Client: How does a minibinder grip a site that mixes greasy side chains with charged and polar ones? The target is an anti-sigma factor antagonist from Planomonospora parontospora.

Target: MAWANPPGSGTLSVLTGLRGAVVIVRPTGELTMSTAPYFRTRLEQAAVFNTPPRVVVDTEEITFCDSAGLDVLTAVLHEIERGGGRLVLSGRNDRLLRILKTTGMDGRLQPYATTEDAVSHLAAFE

Starting binder: SLSKKDILFLQLLKIILDGHPEDDSFERVKKAFEKFLKRHPGAKNKDVEEVKRMLEEQAKERN

The two are predicted to dock like this:
């Protein structure tokens, strides 16, 4: 279930960085029907750094996410897992966590409290 | 010539550099690019040249 009233001029920017073999993707702004293709492209690019992929999505600056945004996260997660890799979430974001719980996805996509925790977990995933 | 995966890899490095990474991430990109060049000696490609330019420019900003 998305936010009740999405902003009319939503935008998304994405910062991408590295911690060892782990690629960190930090979206800022809105994950909606209009921004979902851009976000998907950035996640797919992040997945090519290593084989198998190890990706953390830092959710802290996501300000809005609807069902289209959640669909991208789950679709790319499944693609990465089929390739033997891992995608996990990090950061505190109460709005996103509520959406995950409402849709039944919190068991699969429960965010790590910090990006450092997520990176440490993926580093052990040898 | 470079494979499609090689081009996507170079484009990822450009994306990371465009975010003006902190020193640790910058050095990891630099090392990843150096390894790429060793695997592809004499590679001529616009993305290779752009990554090289971005690394040189951002190295100046850190000195």
């Amino acid at each position: 279930m998305a936010w009740a009233n999405p902003p009319g001029s939503g935008t998304l920017s994405v910062l991408t960085g590295l911690r060892g073999a782990v690629v960190i993707v930090r979206p800022t702004g809105e994950l909606t029907m209009s921004t979902a293709p851009y976000f998907r492209t950035r996640l797919e690019q992040a997945a090519v750094f290593n084989t198998p992929p190890r990706v953390v999505v830092d959710t802290e600056e996501i300000t809005f996410c609807d069902s289209a945004g959640l669909d991208v996260l789950t679709a790319v997660l499944h693609e990465i897992e089929r390739g033997g890799g891992r995608l996990v979430l990090s950061g505190r974001n109460d709005r996103l966590l509520r959406i995950l719980k409402t849709t039944g996805m919190d068991g699969r996509l429960q965010p790590y409290a910090t990006t450092e925790d997520a990176v440490s977990h993926l580093a052990a995933f040898e | 010539s470079l494979s499609k995966k090689d081009i996507l890899f170079l484009q990822l490095l450009k994306i990371i550099l465009d975010g003006h990474p902190e020193d640790d991430s910058f050095e990891r990109v630099k090392k990843a690019f150096e390894k790429f060049l060793k695997r592809h000696p004499g590679a001529k490609n616009k993305d290779v040249e752009e990554v090289k330019r971005m690394l040189e420019e951002q190295a100046k900003e850190r000195n």

Consultant: Structures and binding outcomes here are computed, not measured. The binder's first helix rests Leu8 on target Val48, Phe9, Leu12 and Leu13 on target Phe49, and Ile16 on target Thr16 and Leu18. From its second helix, Ala32 also meets Phe49, while Ser25 hydrogen-bonds to the Leu18 backbone.

Client: How do the binder substitutions Leu13→Lys, Ile16→His and Ala32→Ile affect affinity?

Consultant: Predicted affinity falls sharply, with no reliable pose. Polar groups replacing contacts with target Phe49 and Leu18 could be responsible, as could crowding at 32.

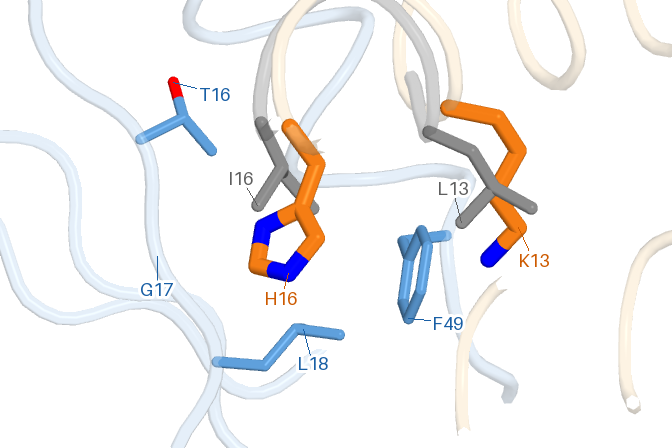
Ile16→His and Leu13→Lys near target Thr16, Leu18 and Phe49, with old side chains gray, new ones orange and target residues blue. The close-ups each come from a single predicted structure, whose polar contacts are dashed; the description keeps to bonds found in a majority of the models.

Client: Is Phe9→Asp, Leu13→Tyr and Gly19→Phe a gain or a loss?

Consultant: A large predicted loss, with uncertain docking. Aspartate puts charge where phenylalanine met target Phe49, though the added rings may also interfere.

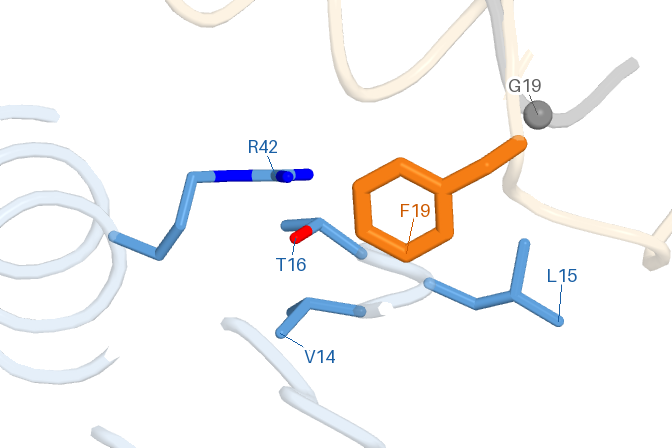
Gly19→Phe, overlaid on the earlier pose, near target Leu15 and Thr16.

Client: How does Leu12→Ile, Ile15→Arg and Ile16→Ala compare with the current lead?

Consultant: Behind it in the predictions, without a dependable pose. Binder Leu12 spanned target Gln45, Ala46 and Phe49, so reshaping it may hurt. So may shrinking Ile16, or bringing positive charge toward target Arg42, which binder Ile15 touched.

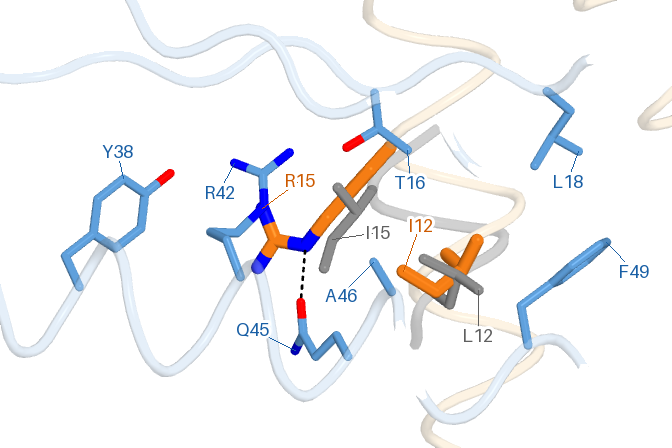
Leu12→Ile and Ile15→Arg near target Arg42, Gln45, Ala46 and Phe49.

Client: Does Phe9→Asn alone make a better binder?

Consultant: No, a far poorer one is predicted, and its placement is unresolved. A short polar amide probably cannot replace the ring's nonpolar contact with target Phe49.

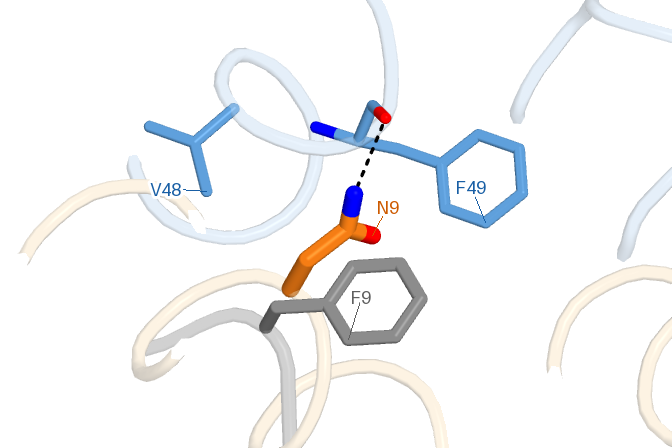
Phe9→Asn near target Val48 and Phe49.

Client: What does Asp24→Glu do to complex formation?

Consultant: It is predicted to favor it strongly, making this the current lead. Aspartate had no stable contact, and the longer glutamate, on the second helix, only grazes target Gly20. Binder Phe9 now reaches target Val48 and binder Arg28 reaches target Ala21, but other contacts disappear, so the size of the gain is unexplained.

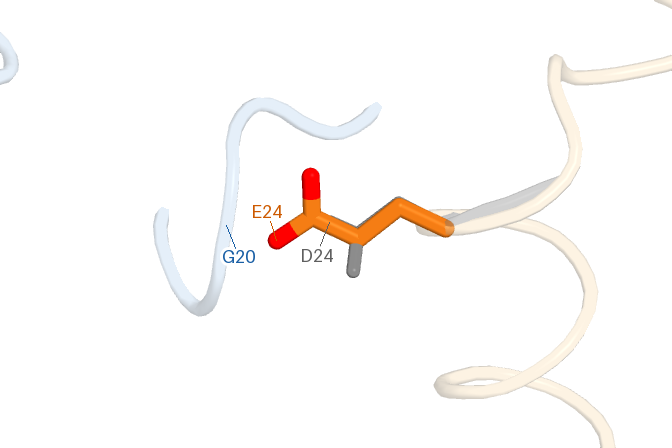
Asp24→Glu near target Gly20, with the old binder overlaid on the new pose.

Client: Do Phe9→Tyr, Leu12→Lys and Glu24→Leu make it better or worse?

Consultant: Much worse by prediction, with no trustworthy pose. Two nonpolar partners of target Phe49 acquire polar groups and the helpful glutamate goes; any of these could matter.

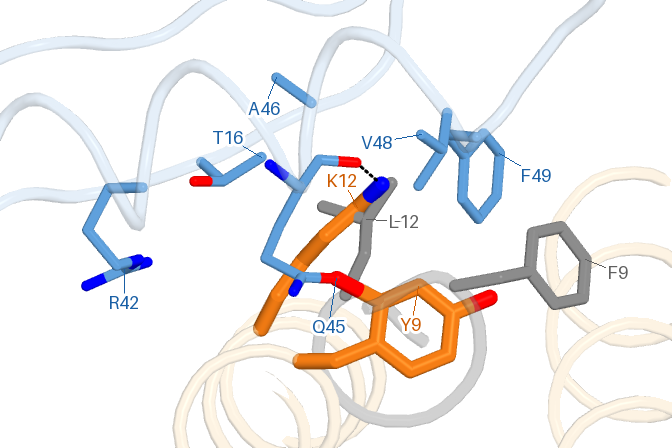
Leu12→Lys and Phe9→Tyr near target Gln45, Ala46, Val48 and Phe49.

Client: What is the effect of Phe9→Lys, Gln11→Glu and Arg28→Gln?

Consultant: Predicted affinity decreases. Lysine still touches target Phe49, presumably through its carbon chain, but misses Val48. Binder positions 11 and 28 lose hydrogen bonds to target Gln45 and the Gly20 backbone, respectively. A new salt bridge from binder Glu22 to target Arg19 apparently cannot compensate.

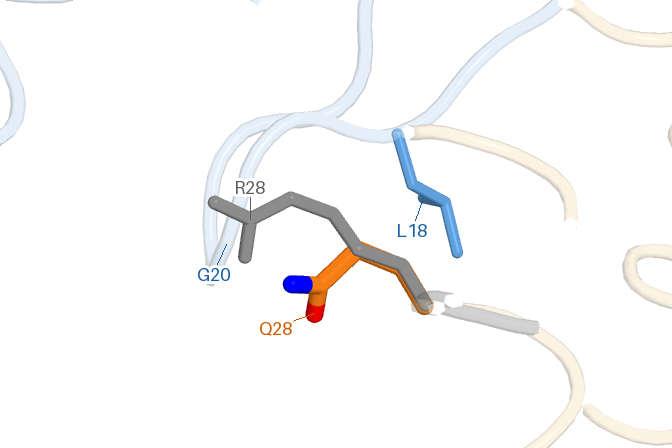
Arg28→Gln near target Leu18 and Gly20, with the old binder overlaid on the new pose.

Client: How would you label Lys5→Met, Leu8→Phe and Asp18→Glu?

Consultant: A large computed loss, which the contacts hardly explain. Methionine keeps target Val48, and phenylalanine adds Val48 to Gln45. However, binder position 18 no longer brushes target Ala4, and binder Ile15 leaves target Arg42.

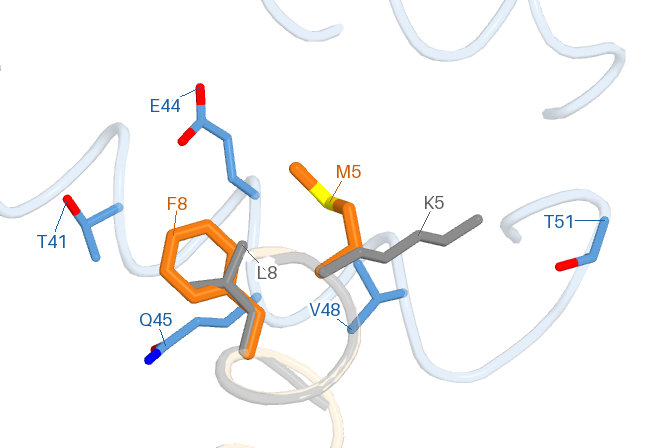
Leu8→Phe and Lys5→Met near target Gln45 and Val48.

Client: Where does Leu12→Ser, Gly19→Arg and Ser25→Gln stand?

Consultant: Far behind the current lead in the model, and the pose shifts. Glutamine preserves the bond to target Leu18, and arginine meets target Leu15. Serine keeps only Gln45 of leucine's three target partners, suggesting it is too small to cover Ala46 and Phe49.

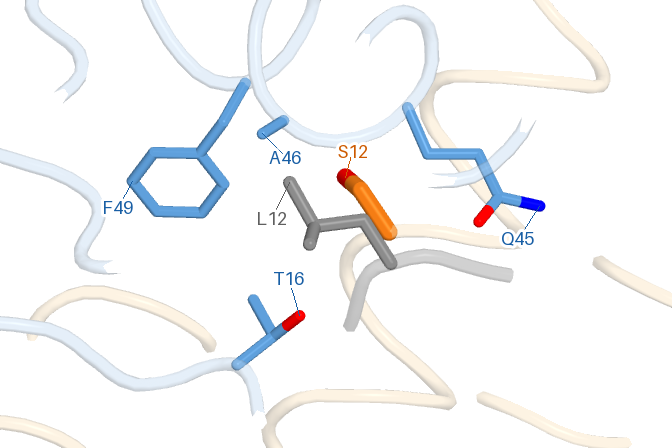
Leu12→Ser near target Gln45, Ala46 and Phe49.

Client: Is the Ser25→Thr version a better binder?

Consultant: No, it is predicted to be far poorer. Threonine still touches target Leu18 but loses the backbone hydrogen bond, and binder Arg28 loses its bond to target Gly20. In this setting, the extra methyl may disturb their alignment.

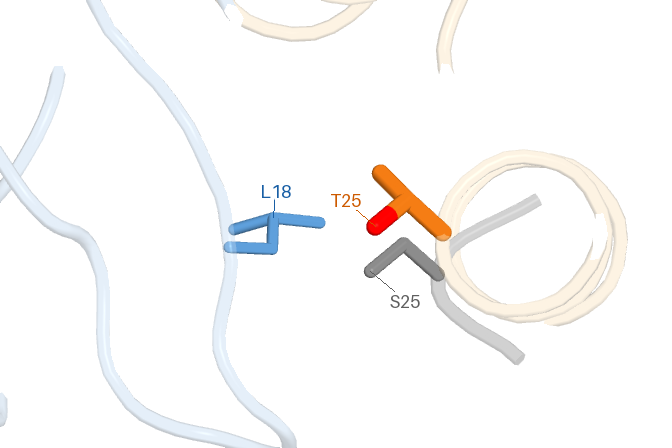
Ser25→Thr beside target Leu18.

Client: What is expected for the complex with Lys5→Leu, Leu13→Gln and Glu24→Phe?

Consultant: Its formation is predicted to be strongly disfavored, and no convincing pose emerges. Binder Lys5 touched target Val48 and Leu13 touched Phe49. Making 13 polar or losing Glu24 could each contribute.

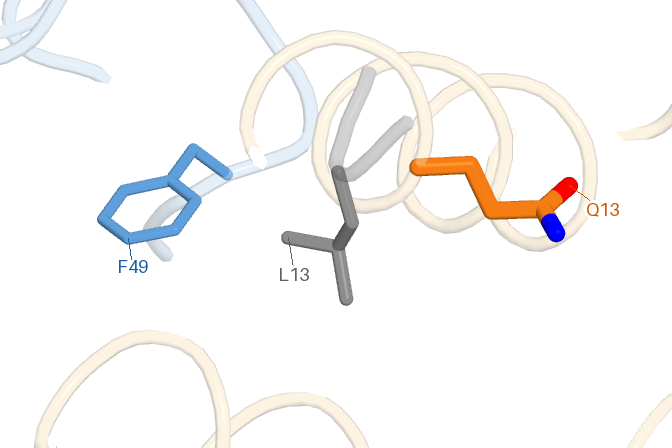
Leu13→Gln, overlaid on the earlier pose, near target Phe49.

Client: Does Arg28→Glu make a better or worse binder?

Consultant: A worse one, as modelled. Glutamate keeps the bond to target Gly20, and the pose shifts, with binder Glu24 forming a salt bridge to target Arg19. But the first helix gives up contacts with target Val48 and Gln45, perhaps outweighing that pairing.

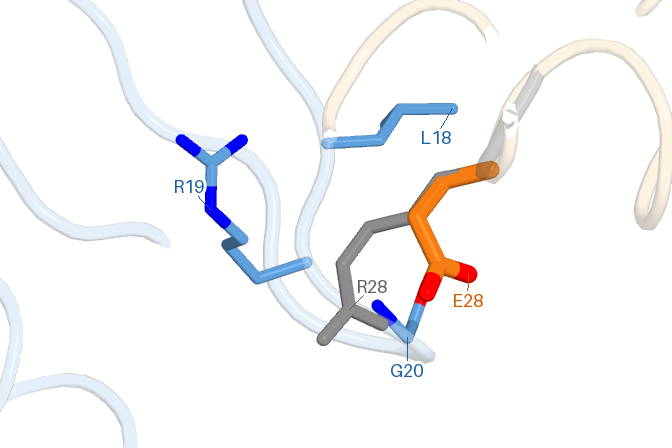
Arg28→Glu near target Leu18, Arg19 and Gly20, with the old binder overlaid on the new pose.

Client: How does affinity respond to Gln11→Phe, Ile15→Val and Asp18→Glu?

Consultant: It is predicted to drop steeply. Phenylalanine touches target Gln45 but cannot hydrogen-bond as glutamine did. The smaller valine retains target Thr16 while losing Ala4 and Arg42, and position 18 loses Ala4 too. These losses may add up.

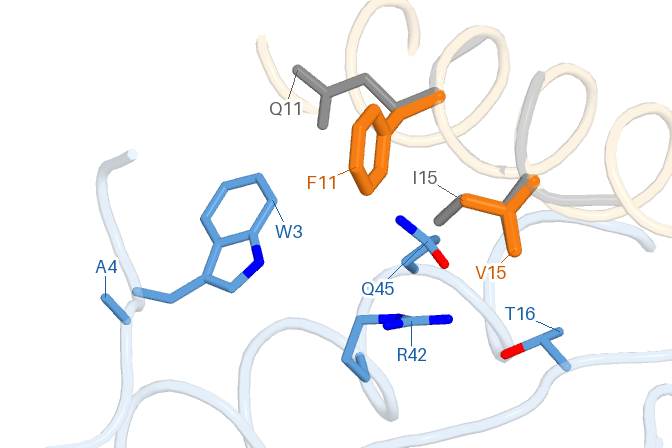
Ile15→Val and Gln11→Phe near target Ala4, Thr16, Arg42 and Gln45.

Client: Gain, loss or neutral for Glu22→Asp, Ser25→Thr and Arg28→Glu?

Consultant: A predicted gain, so this round supplies the current lead. The pose shifts, and binder loop position 22, previously without a lasting contact, forms a salt bridge with target Arg19. Thr25 hydrogen-bonds to both Arg19 and the Leu18 backbone, while Glu28 keeps the Gly20 bond. Two of these substitutions hurt individually, so the benefit seems to depend on context, plausibly an acidic, polar cluster around the arginine.

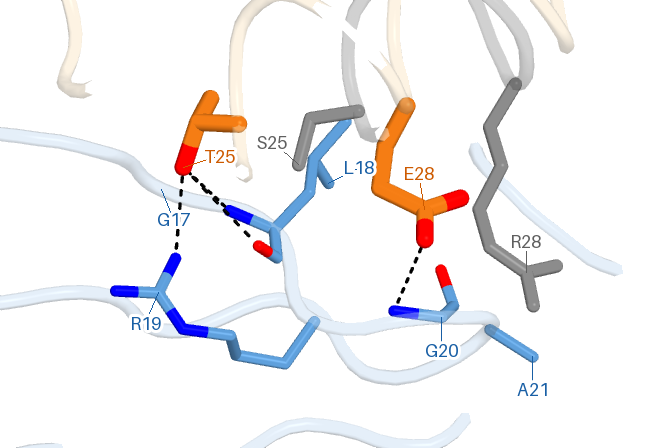
Arg28→Glu and Ser25→Thr near target Gly17, Leu18, Arg19 and Gly20.

Client: How does Leu8→Gln, Phe9→Leu and Arg39→Lys stack up?

Consultant: Ahead in predicted binding, and it becomes the current lead. Gln8 keeps target Val48, and Leu9 keeps Phe49, so an aromatic ring appears unnecessary there. Position 39 stays out of contact, and binder Leu13 leaves Phe49. The contacts do not explain the improvement.

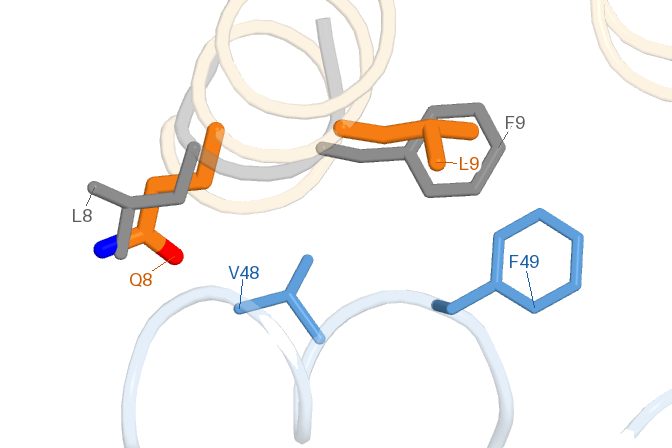
Phe9→Leu and Leu8→Gln near target Val48 and Phe49.

Client: Does Thr25→Ser give a better binder?

Consultant: No, the two are predicted to be on par, so threonine stays. Serine loses packing against target Leu18 but keeps both hydrogen bonds, suggesting the hydroxyl matters more here than the methyl.

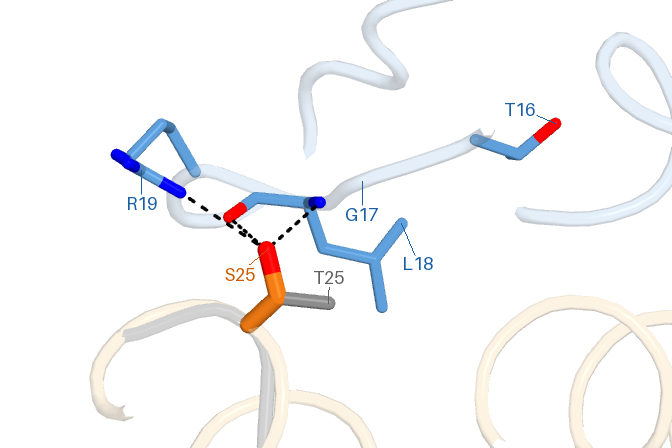
Thr25→Ser near target Gly17, Leu18 and Arg19.

Client: Which design is best overall?

Consultant: The one combining Leu8→Gln, Phe9→Leu, Glu22→Asp, Asp24→Glu, Ser25→Thr, Arg28→Glu and Arg39→Lys. It is predicted to bind far better than the starting design, with a confidently modelled interface.

Final binder: SLSKKDIQLLQLLKIILDGHPDDETFEEVKKAFEKFLKKHPGAKNKDVEEVKRMLEEQAKERN

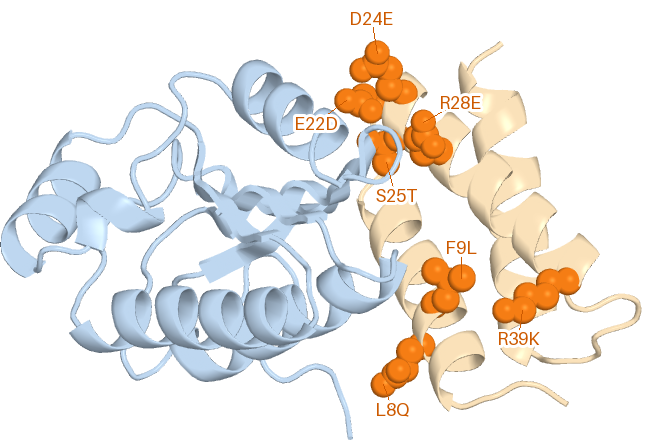
The final complex, with the target pale blue, the binder pale orange and side chains differing from the start as orange spheres.

Client: So what does this target want?

Consultant: The predictions favor nonpolar cover for target Phe49 from binder Leu9, Leu12 and Ala32, with Ile16 against target Thr16 and Leu18, and Gln8 against Val48. Along the target strand, they favor Asp22 and Glu24 pairing with target Arg19, a small hydroxyl side chain at 25 bonding to Arg19 and the Leu18 backbone, and Glu28 bonding to the Gly20 backbone.

They argue against a short polar residue at binder position 9 and, less certainly because those substitutions came in groups, polar residues at 12, 13 or 16. Thr25 and Glu28 are favored together with Asp22, so avoid introducing either alone.